Designing a minibinder against a DUF905 protein, one mutant at a time

The most distinctive residue at this site is a loop phenylalanine, which side chains from all three helices of the starting binder gather around. The target is a DUF905 domain-containing protein from Enterobacterales, and the binder has 78 residues. Nothing here has been assayed: the structures and the effects on binding are all model predictions.

Target sequence: MHTEPALSLPDGPFTRHQATSLTELYKNVAIEDDQGTHFRLVVRYNGTMVWRAWNFEPEAGRLLNCYITSYGIRKP

Starting binder: SDEESALEALRLMFRKSSSVEEAVKKFRNFLKAYRAIVEADAAESDDAEEILKDYERFVKEVRRVFKEVLEEKEREEQ

Here is the predicted structure of the unmutated complex.
């Protein structure tokens, strides 16, 4: 059985669909502070926030990808 | 509020500019990128009309924040 390839965000801003895909793969990645047109994607580890960004930030995806690589816990 | 938090994130981003020209470029890039992601999200939503209305409201607030930053930079240069 092959594992699913890792999903990643574009280096900059990202869409809700892209964020939702990651929340479905990782149990410690969630959409928070949802304002409809913008939201945060948040990475937590052992209950502690290790990173978050608004989906419109210029380097949002690049930095989130780094933290998801380091701290992401795949769902079964 | 979370909306105030989003506006403050943008204010800080604009303030980090070394010049008025750089700040304008950041603002223009934000507007382009934000419109693209909101349009993509609206296309996948049953509430596209409400999303685009909220988009226009938020952009109005961002323009206000950007104007405040430009005024600060011009004041500092005097």
């Amino acid at each position: 059985m092959h594992t699913e390839p890792a999903l990643s965000l574009p280096d900059g801003p990202f869409t809700r669909h892209q964020a939702t895909s990651l929340t479905e793969l990782y149990k410690n990645v969630a959409i928070e502070d949802d304002q409809g047109t913008h939201f945060r994607l948040v990475v937590r580890y052992n209950g502690t926030m290790v990173w978050r960004a608004w989906n419109f930030e210029p380097e949002a995806g690049r930095l989130l990808n780094c933290y998801i690589t380091s701290y992401g816990i795949r769902k079964p | 509020s979370d909306e105030e938090s989003a506006l403050e994130a943008l204010r800080l981003m604009f303030r980090k500019s070394s010049s008025v020209e750089e700040a304008v470029k950041k603002f223009r890039n934000f507007l382009k990128a934000y419109r693209a992601i909101v349009e993509a999200d609206a296309a996948e939503s049953d509430d596209a009309e409400e999303i685009l209305k909220d988009y226009e409201r938020f952009v109005k607030e961002v323009r206000r924040v950007f104007k405040e930053v430009l005024e600060e930079k011009e004041r500092e240069e005097q």

That phenylalanine is target Phe56, surrounded by binder Ala6 and Leu10 from helix 1, Phe30, Tyr34 and Ile37 from helix 2, and Phe58 from helix 3. Helix 2 also runs along target Pro13 to His17, while the start of helix 1 lies near target Asp33, His38 and Arg40. Each mutant is built on and compared with the best design so far, which I call the template. Changes always refer to binder residues.

I37F appears to impair predicted binding severely. In the template, Ile37 fits among target Pro13, Phe14, Thr15, Asn55 and Phe56, where two loops meet. The mutant cannot be placed reliably on the target, so there are no new contacts to inspect. My inference is that the ring is too bulky for this spot.

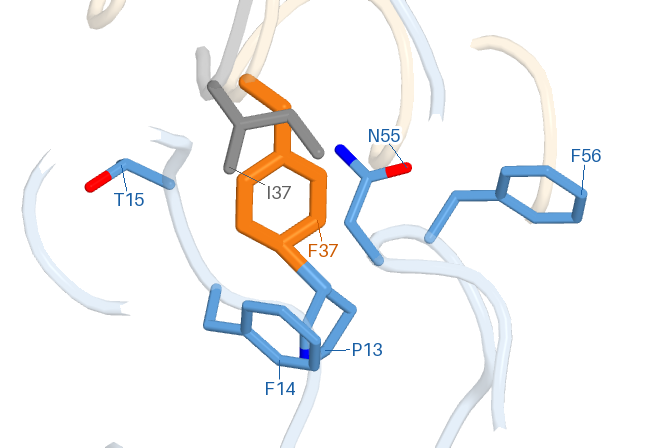
I37F, with the old side chain in gray, the new one in orange, and target Pro13, Phe14, Thr15, Asn55 and Phe56 in blue. These views use one predicted model apiece and draw its polar contacts as dashes; the description keeps to bonds found in a majority of the models.

Here's my read on L10Y+F30E+I37L: probably a large loss in predicted affinity. Tyr10 still reaches target Phe56, but Glu30 lies against target Pro58 instead, and Leu37 lacks the contact with target Asn55. A new salt bridge from binder Asp2 to target Arg40 does not compensate. Putting a charge into the hydrophobic cluster is a plausible cause, though the three changes cannot be separated.

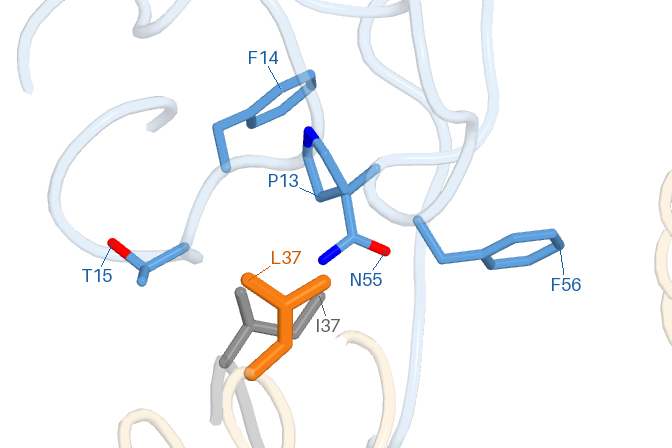
I37L beside target Pro13, Phe14, Thr15, Asn55 and Phe56.

For E3K+F30E+D54Y, the computed binding call is much weakened relative to the template. Beforehand, Glu3 hydrogen-bonds to target His38, Phe30 rests on target Phe56, and Asp54 grazes target Thr37. Afterwards, no dependable bound arrangement emerges. F30E recurs here, which adds to my suspicion without isolating it.

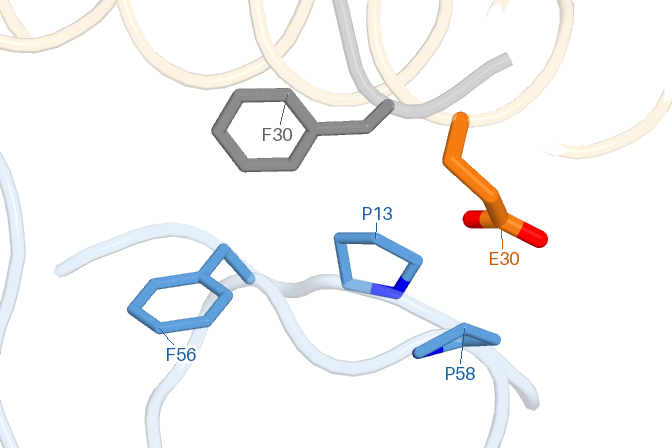
F30E with target Pro13, Phe56 and Pro58.

S5V+I37F+I51R appears to weaken modelled binding greatly. Ser5 only brushes target Arg40 and Trp54, as Ile51 does target Thr37, and the mutant yields no trustworthy complex. Since I37F does this alone, we learn little about its companions.

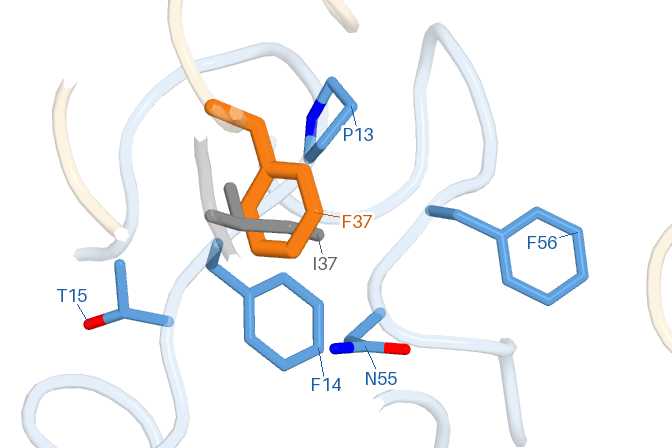
I37F among target Pro13, Phe14, Thr15, Asn55 and Phe56.

My read on M13F is a probable loss in predicted affinity. Both side chains at this helix 1 position lie against target Pro58, so the ring finds no new partner, while binder Tyr34 loses its packing against target Thr37. The more rigid side chain may shift how the binder sits.

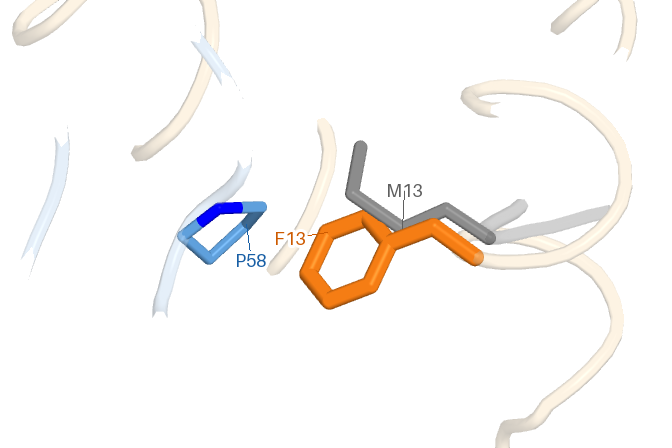
M13F next to target Pro58.

With A9G+A40Y+Y55F, predicted binding is far below the template's. Gly9 gives up a light touch on target Trp54, Tyr40 settles against target Thr15, and Phe55 skims target Thr37 as the tyrosine does. Binder Glu3 and Tyr34 lose their hydrogen bonds to target His38, and Ile37 leaves target Phe56. Glycine could loosen helix 1, or the large Tyr40 could displace helix 2.

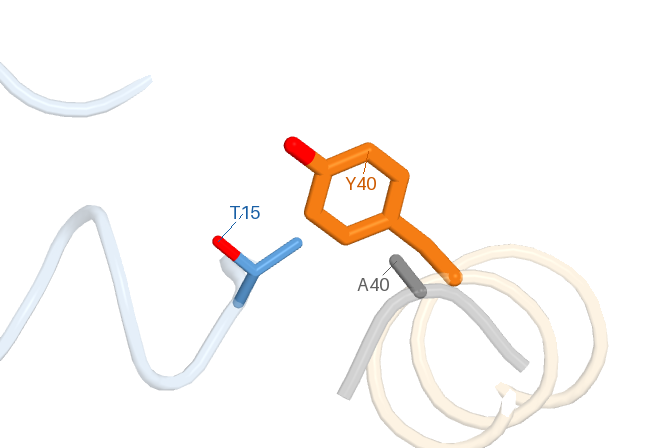
A40Y next to target Thr15.

S5M+L10I+D41N appears to reduce predicted binding sharply. Met5 remains peripheral and Ile10 stays on target Phe56. Asn41 keeps the aspartate's hydrogen bond to the backbone of target Arg16 but loses the packing against Thr15 and Arg16. An aspartate generally suits exposed backbone amides at the start of a helix, so losing its charge may matter, although the other changes could contribute.

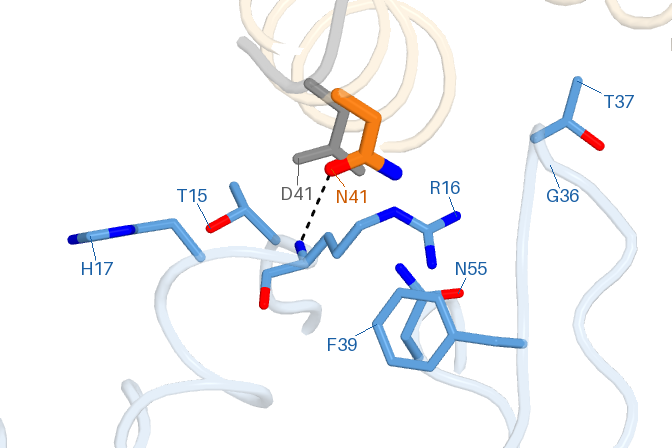
D41N with nearby target residues, including Thr15, Arg16 and His17.

Here's my read on D2N: probably no real difference in modelled affinity. Asp2 sits close to target Asp33, another negative charge. Asn2 removes that pairing and lies against both Asp33 and Gln35 of the target. Perhaps the repulsion costs little at a helix end that water can reach. The template keeps Asp2.

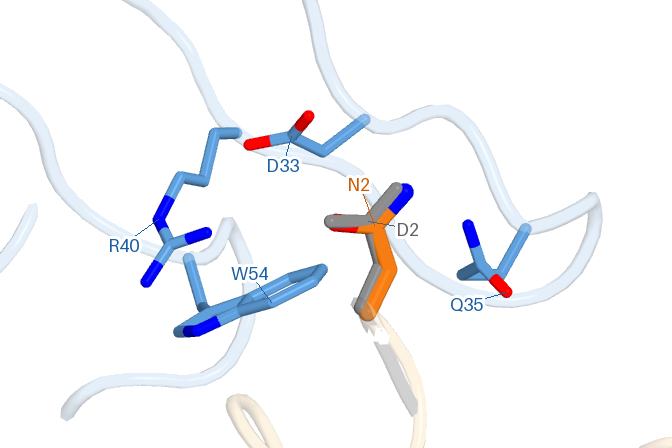
D2N with target Asp33, Gln35, Arg40 and Trp54.

For A40M+E44D+D54Y, the computed call is weaker binding than the template. Met40 makes fuller contact with target Thr15, the shorter Asp44 lets go of target His17, and Tyr54 still only grazes target Thr37. Binder Ser5 gains a hydrogen bond to target Arg40, while Tyr34 loses one to the target Thr37 backbone. These mixed effects point to no single cause.

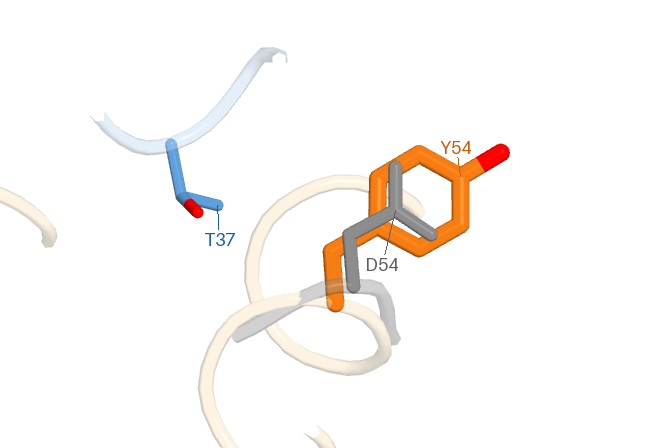
D54Y next to target Thr37.

F58L appears to damage predicted binding badly. Phe58 reaches from helix 3 to target His38 and Phe56, and with leucine there the model finds no convincing way to dock the binder. Hydrophobicity alone seems insufficient. The ring's size and flat face may support both the interface and the binder's own core.

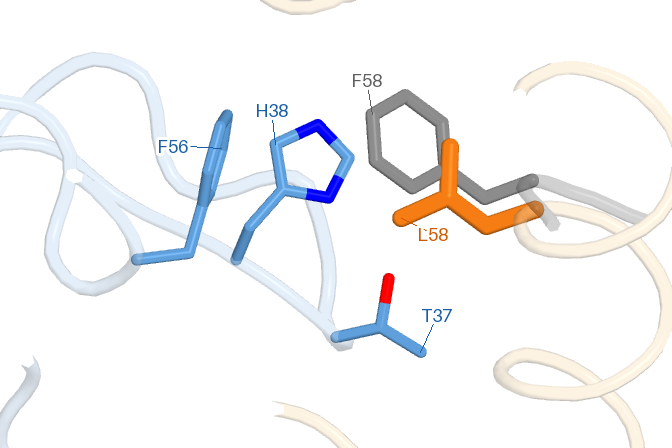
F58L with target Thr37, His38 and Phe56.

I read A9N+F30L+D54H as a probable large loss in computed affinity. Asn9 and His54 make closer contact with target Trp54 and Thr37, respectively, and Leu30 still meets target Phe56. Binder Ser5 gains a hydrogen bond to target Arg40, and Tyr34 loses its bond to the target backbone. The contacts don't explain a drop this large.

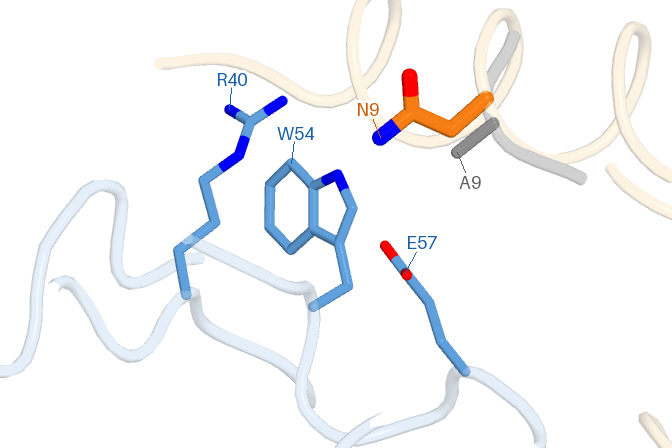
A9N with target Arg40, Trp54 and Glu57.

With L10V, predicted binding is about unchanged relative to the template. Valine still touches target Phe56, although binder Ala33 loses target Pro13 and Ile37 loses Phe56. A smaller aliphatic side chain seems acceptable here, but it offers no advantage and Leu10 stays.

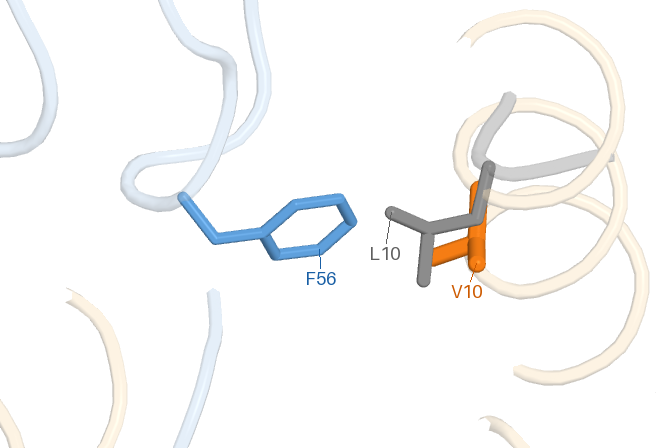
L10V next to target Phe56.

E44D appears to have essentially no effect on modelled binding. The shorter acid only just reaches target His17, and binder Tyr34 again loses its hydrogen bond to the target Thr37 backbone. Neither contact looks essential. The earlier loss with A40M+E44D+D54Y therefore more likely comes from the other two changes or from the combination.

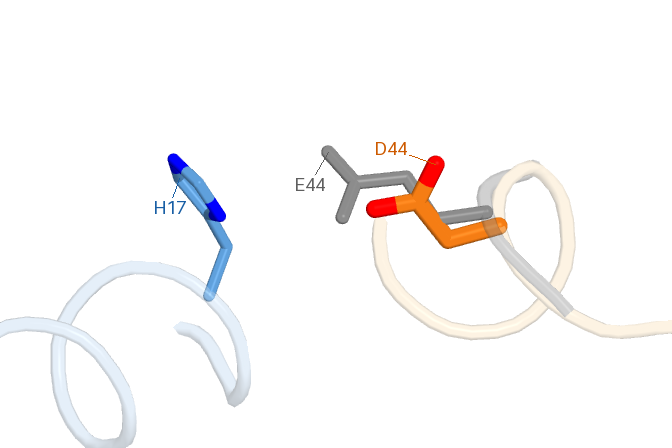
E44D next to target His17.

Here's my read on Y34F: probably a gain in predicted affinity. Removing the hydroxyl removes hydrogen bonds to target Thr37 and His38, but the ring stays against Thr37 and Phe56 and now packs against His38 too. Binder Ser5 gains a hydrogen bond to target Arg40, while Glu3 loses its bond to His38. A buried hydroxyl must repay the cost of leaving water, and I suspect this one does not. This mutant becomes the template.

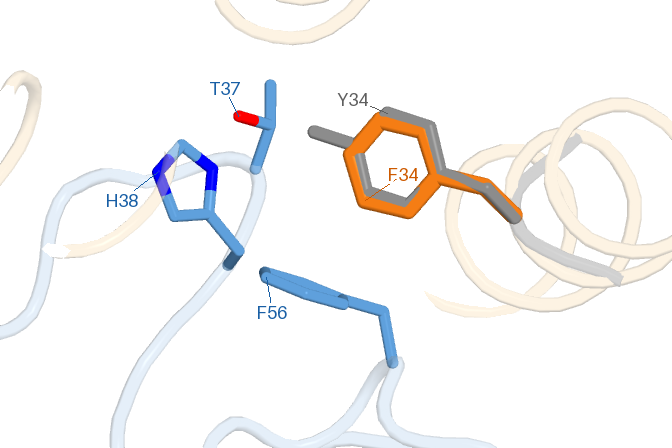
Y34F with target Thr37, His38 and Phe56.

For F58S, the computed binding call is much weakened relative to the new template. Phe58 rests on target His38, whereas serine scarcely reaches His38 or Thr37. Helix 1 suffers too, as Asp2 loses target Gln35 and Ser5 loses target Arg40. Together with F58L, this suggests that a large ring here helps seat the whole bundle.

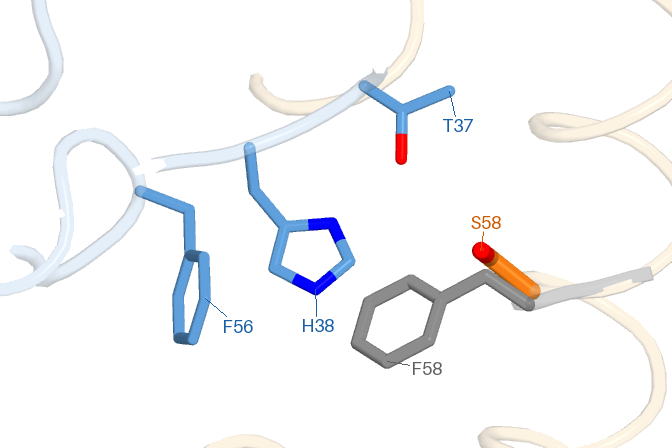
F58S with target Thr37, His38 and Phe56.

E74K appears to leave predicted binding about where it is. Neither side chain, far along helix 3, makes lasting contact with the target, which probably explains why reversing the charge matters so little. Binder Asp2 loses its packing against target Gln35 at no evident cost. The change is not kept.

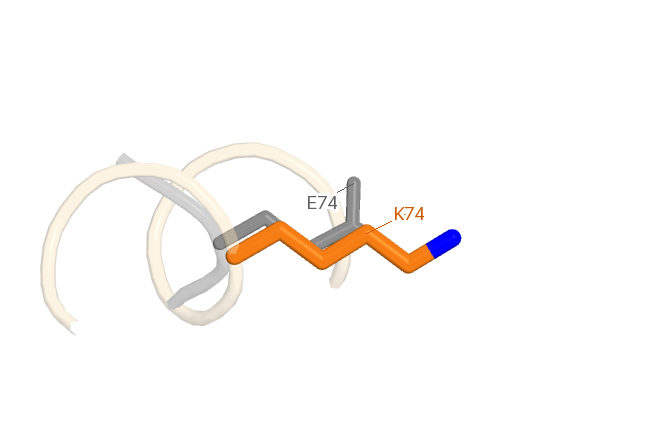
E74K, with no target residue near enough to draw.

My read on L10E is a probable large loss in modelled affinity. Leu10 covers part of target Phe56, while Glu10 holds no stable target contact. The start of helix 1 also rearranges, with Asp2 leaving target Asp33 and Ser5 meeting target His38. Since valine is tolerated, the likely problem is a charge beside the aromatic ring.

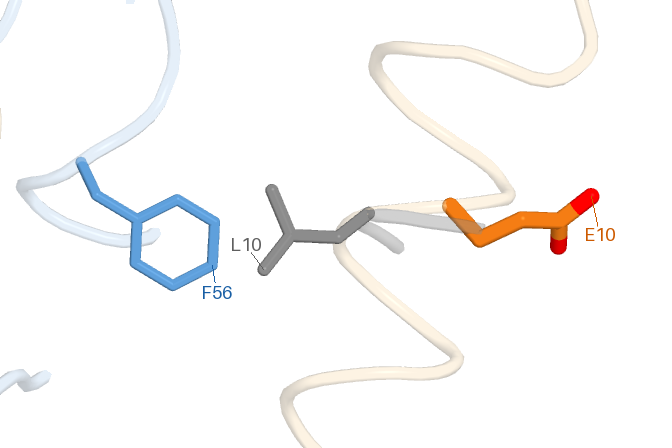
L10E next to target Phe56.

For D2P+E3T+S5E, the computed binding call is improved relative to the template. Pro2 keeps contact with target Asp33 and Gln35, shedding both the like-charge pairing and a hydrogen bond to Gln35, and proline generally fits well in a helix's first turn. Thr3 hydrogen-bonds to target His38, where Glu3 only grazes target Gln35. Glu5 replaces a hydrogen bond to target Arg40 with a salt bridge, although it also sits near the negative Asp33. Elsewhere, binder Val38 gains target Thr37 and Ile37 loses target Phe56. No single change can take the credit, and all three enter the template.

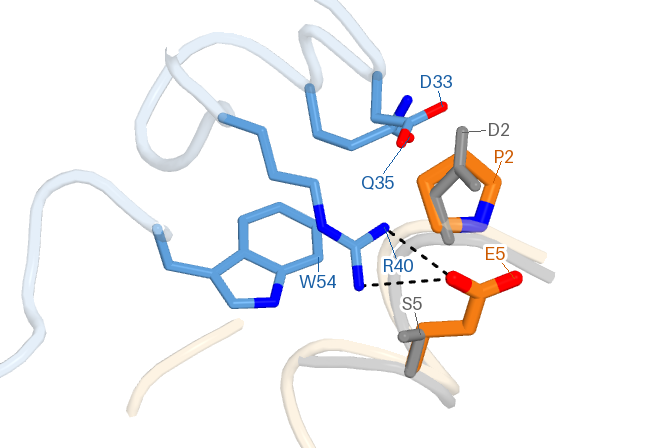
D2P and S5E with target Asp33, Gln35, Arg40 and Trp54.

A9S+E22D+D54Q appears to make no real difference to predicted binding. Ser9 brushes target Trp54 and now Glu57, Gln54 brushes target Thr37 and now Gln35 and Gly36, and position 22 stays out of the interface. These are modest changes with at most glancing contacts, and the template stays as it is.

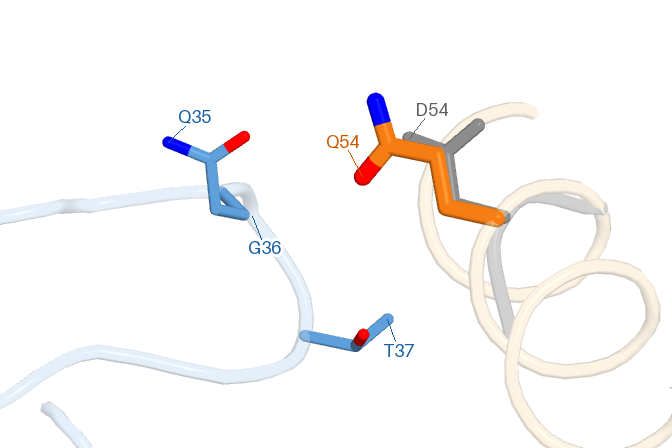
D54Q with target Gln35, Gly36 and Thr37.

The best design overall carries D2P+E3T+S5E+Y34F. It is predicted to bind far better than the starting binder, and its interface is modelled with confidence.

Final binder: SPTEEALEALRLMFRKSSSVEEAVKKFRNFLKAFRAIVEADAAESDDAEEILKDYERFVKEVRRVFKEVLEEKEREEQ

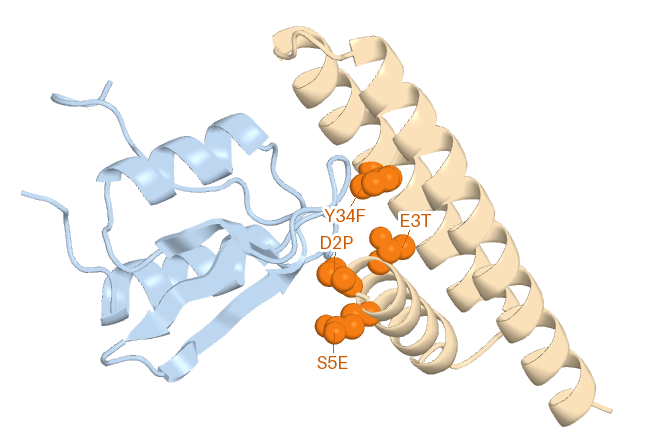
The final complex, with the target in pale blue, the binder in pale orange, and side chains that differ from the start as orange spheres.

What the predictions favor for this target is a hydrophobic cradle around its Phe56 and His38. Binder Ala6, Leu10, Phe30 and Phe34 enclose Phe56, while Phe34 and Phe58 meet His38. Position 10 accepts leucine or valine, position 34 prefers phenylalanine to tyrosine, and position 58 does far better with its ring than with leucine or serine. Along helix 2, keep Ile37 between the target loops and Asp41 at the backbone of target Arg16, remembering that the evidence for Asp41 and Phe30 comes only from combined changes.

At the rim, the predictions favor binder Met13 against target Pro58, and Pro2, Thr3 and Glu5 as a set, supplying an uncharged contact with target Asp33, a hydrogen bond to His38 and a salt bridge to Arg40. They argue against acidic side chains in the cradle, phenylalanine at binder positions 13 or 37, and shrinking position 58.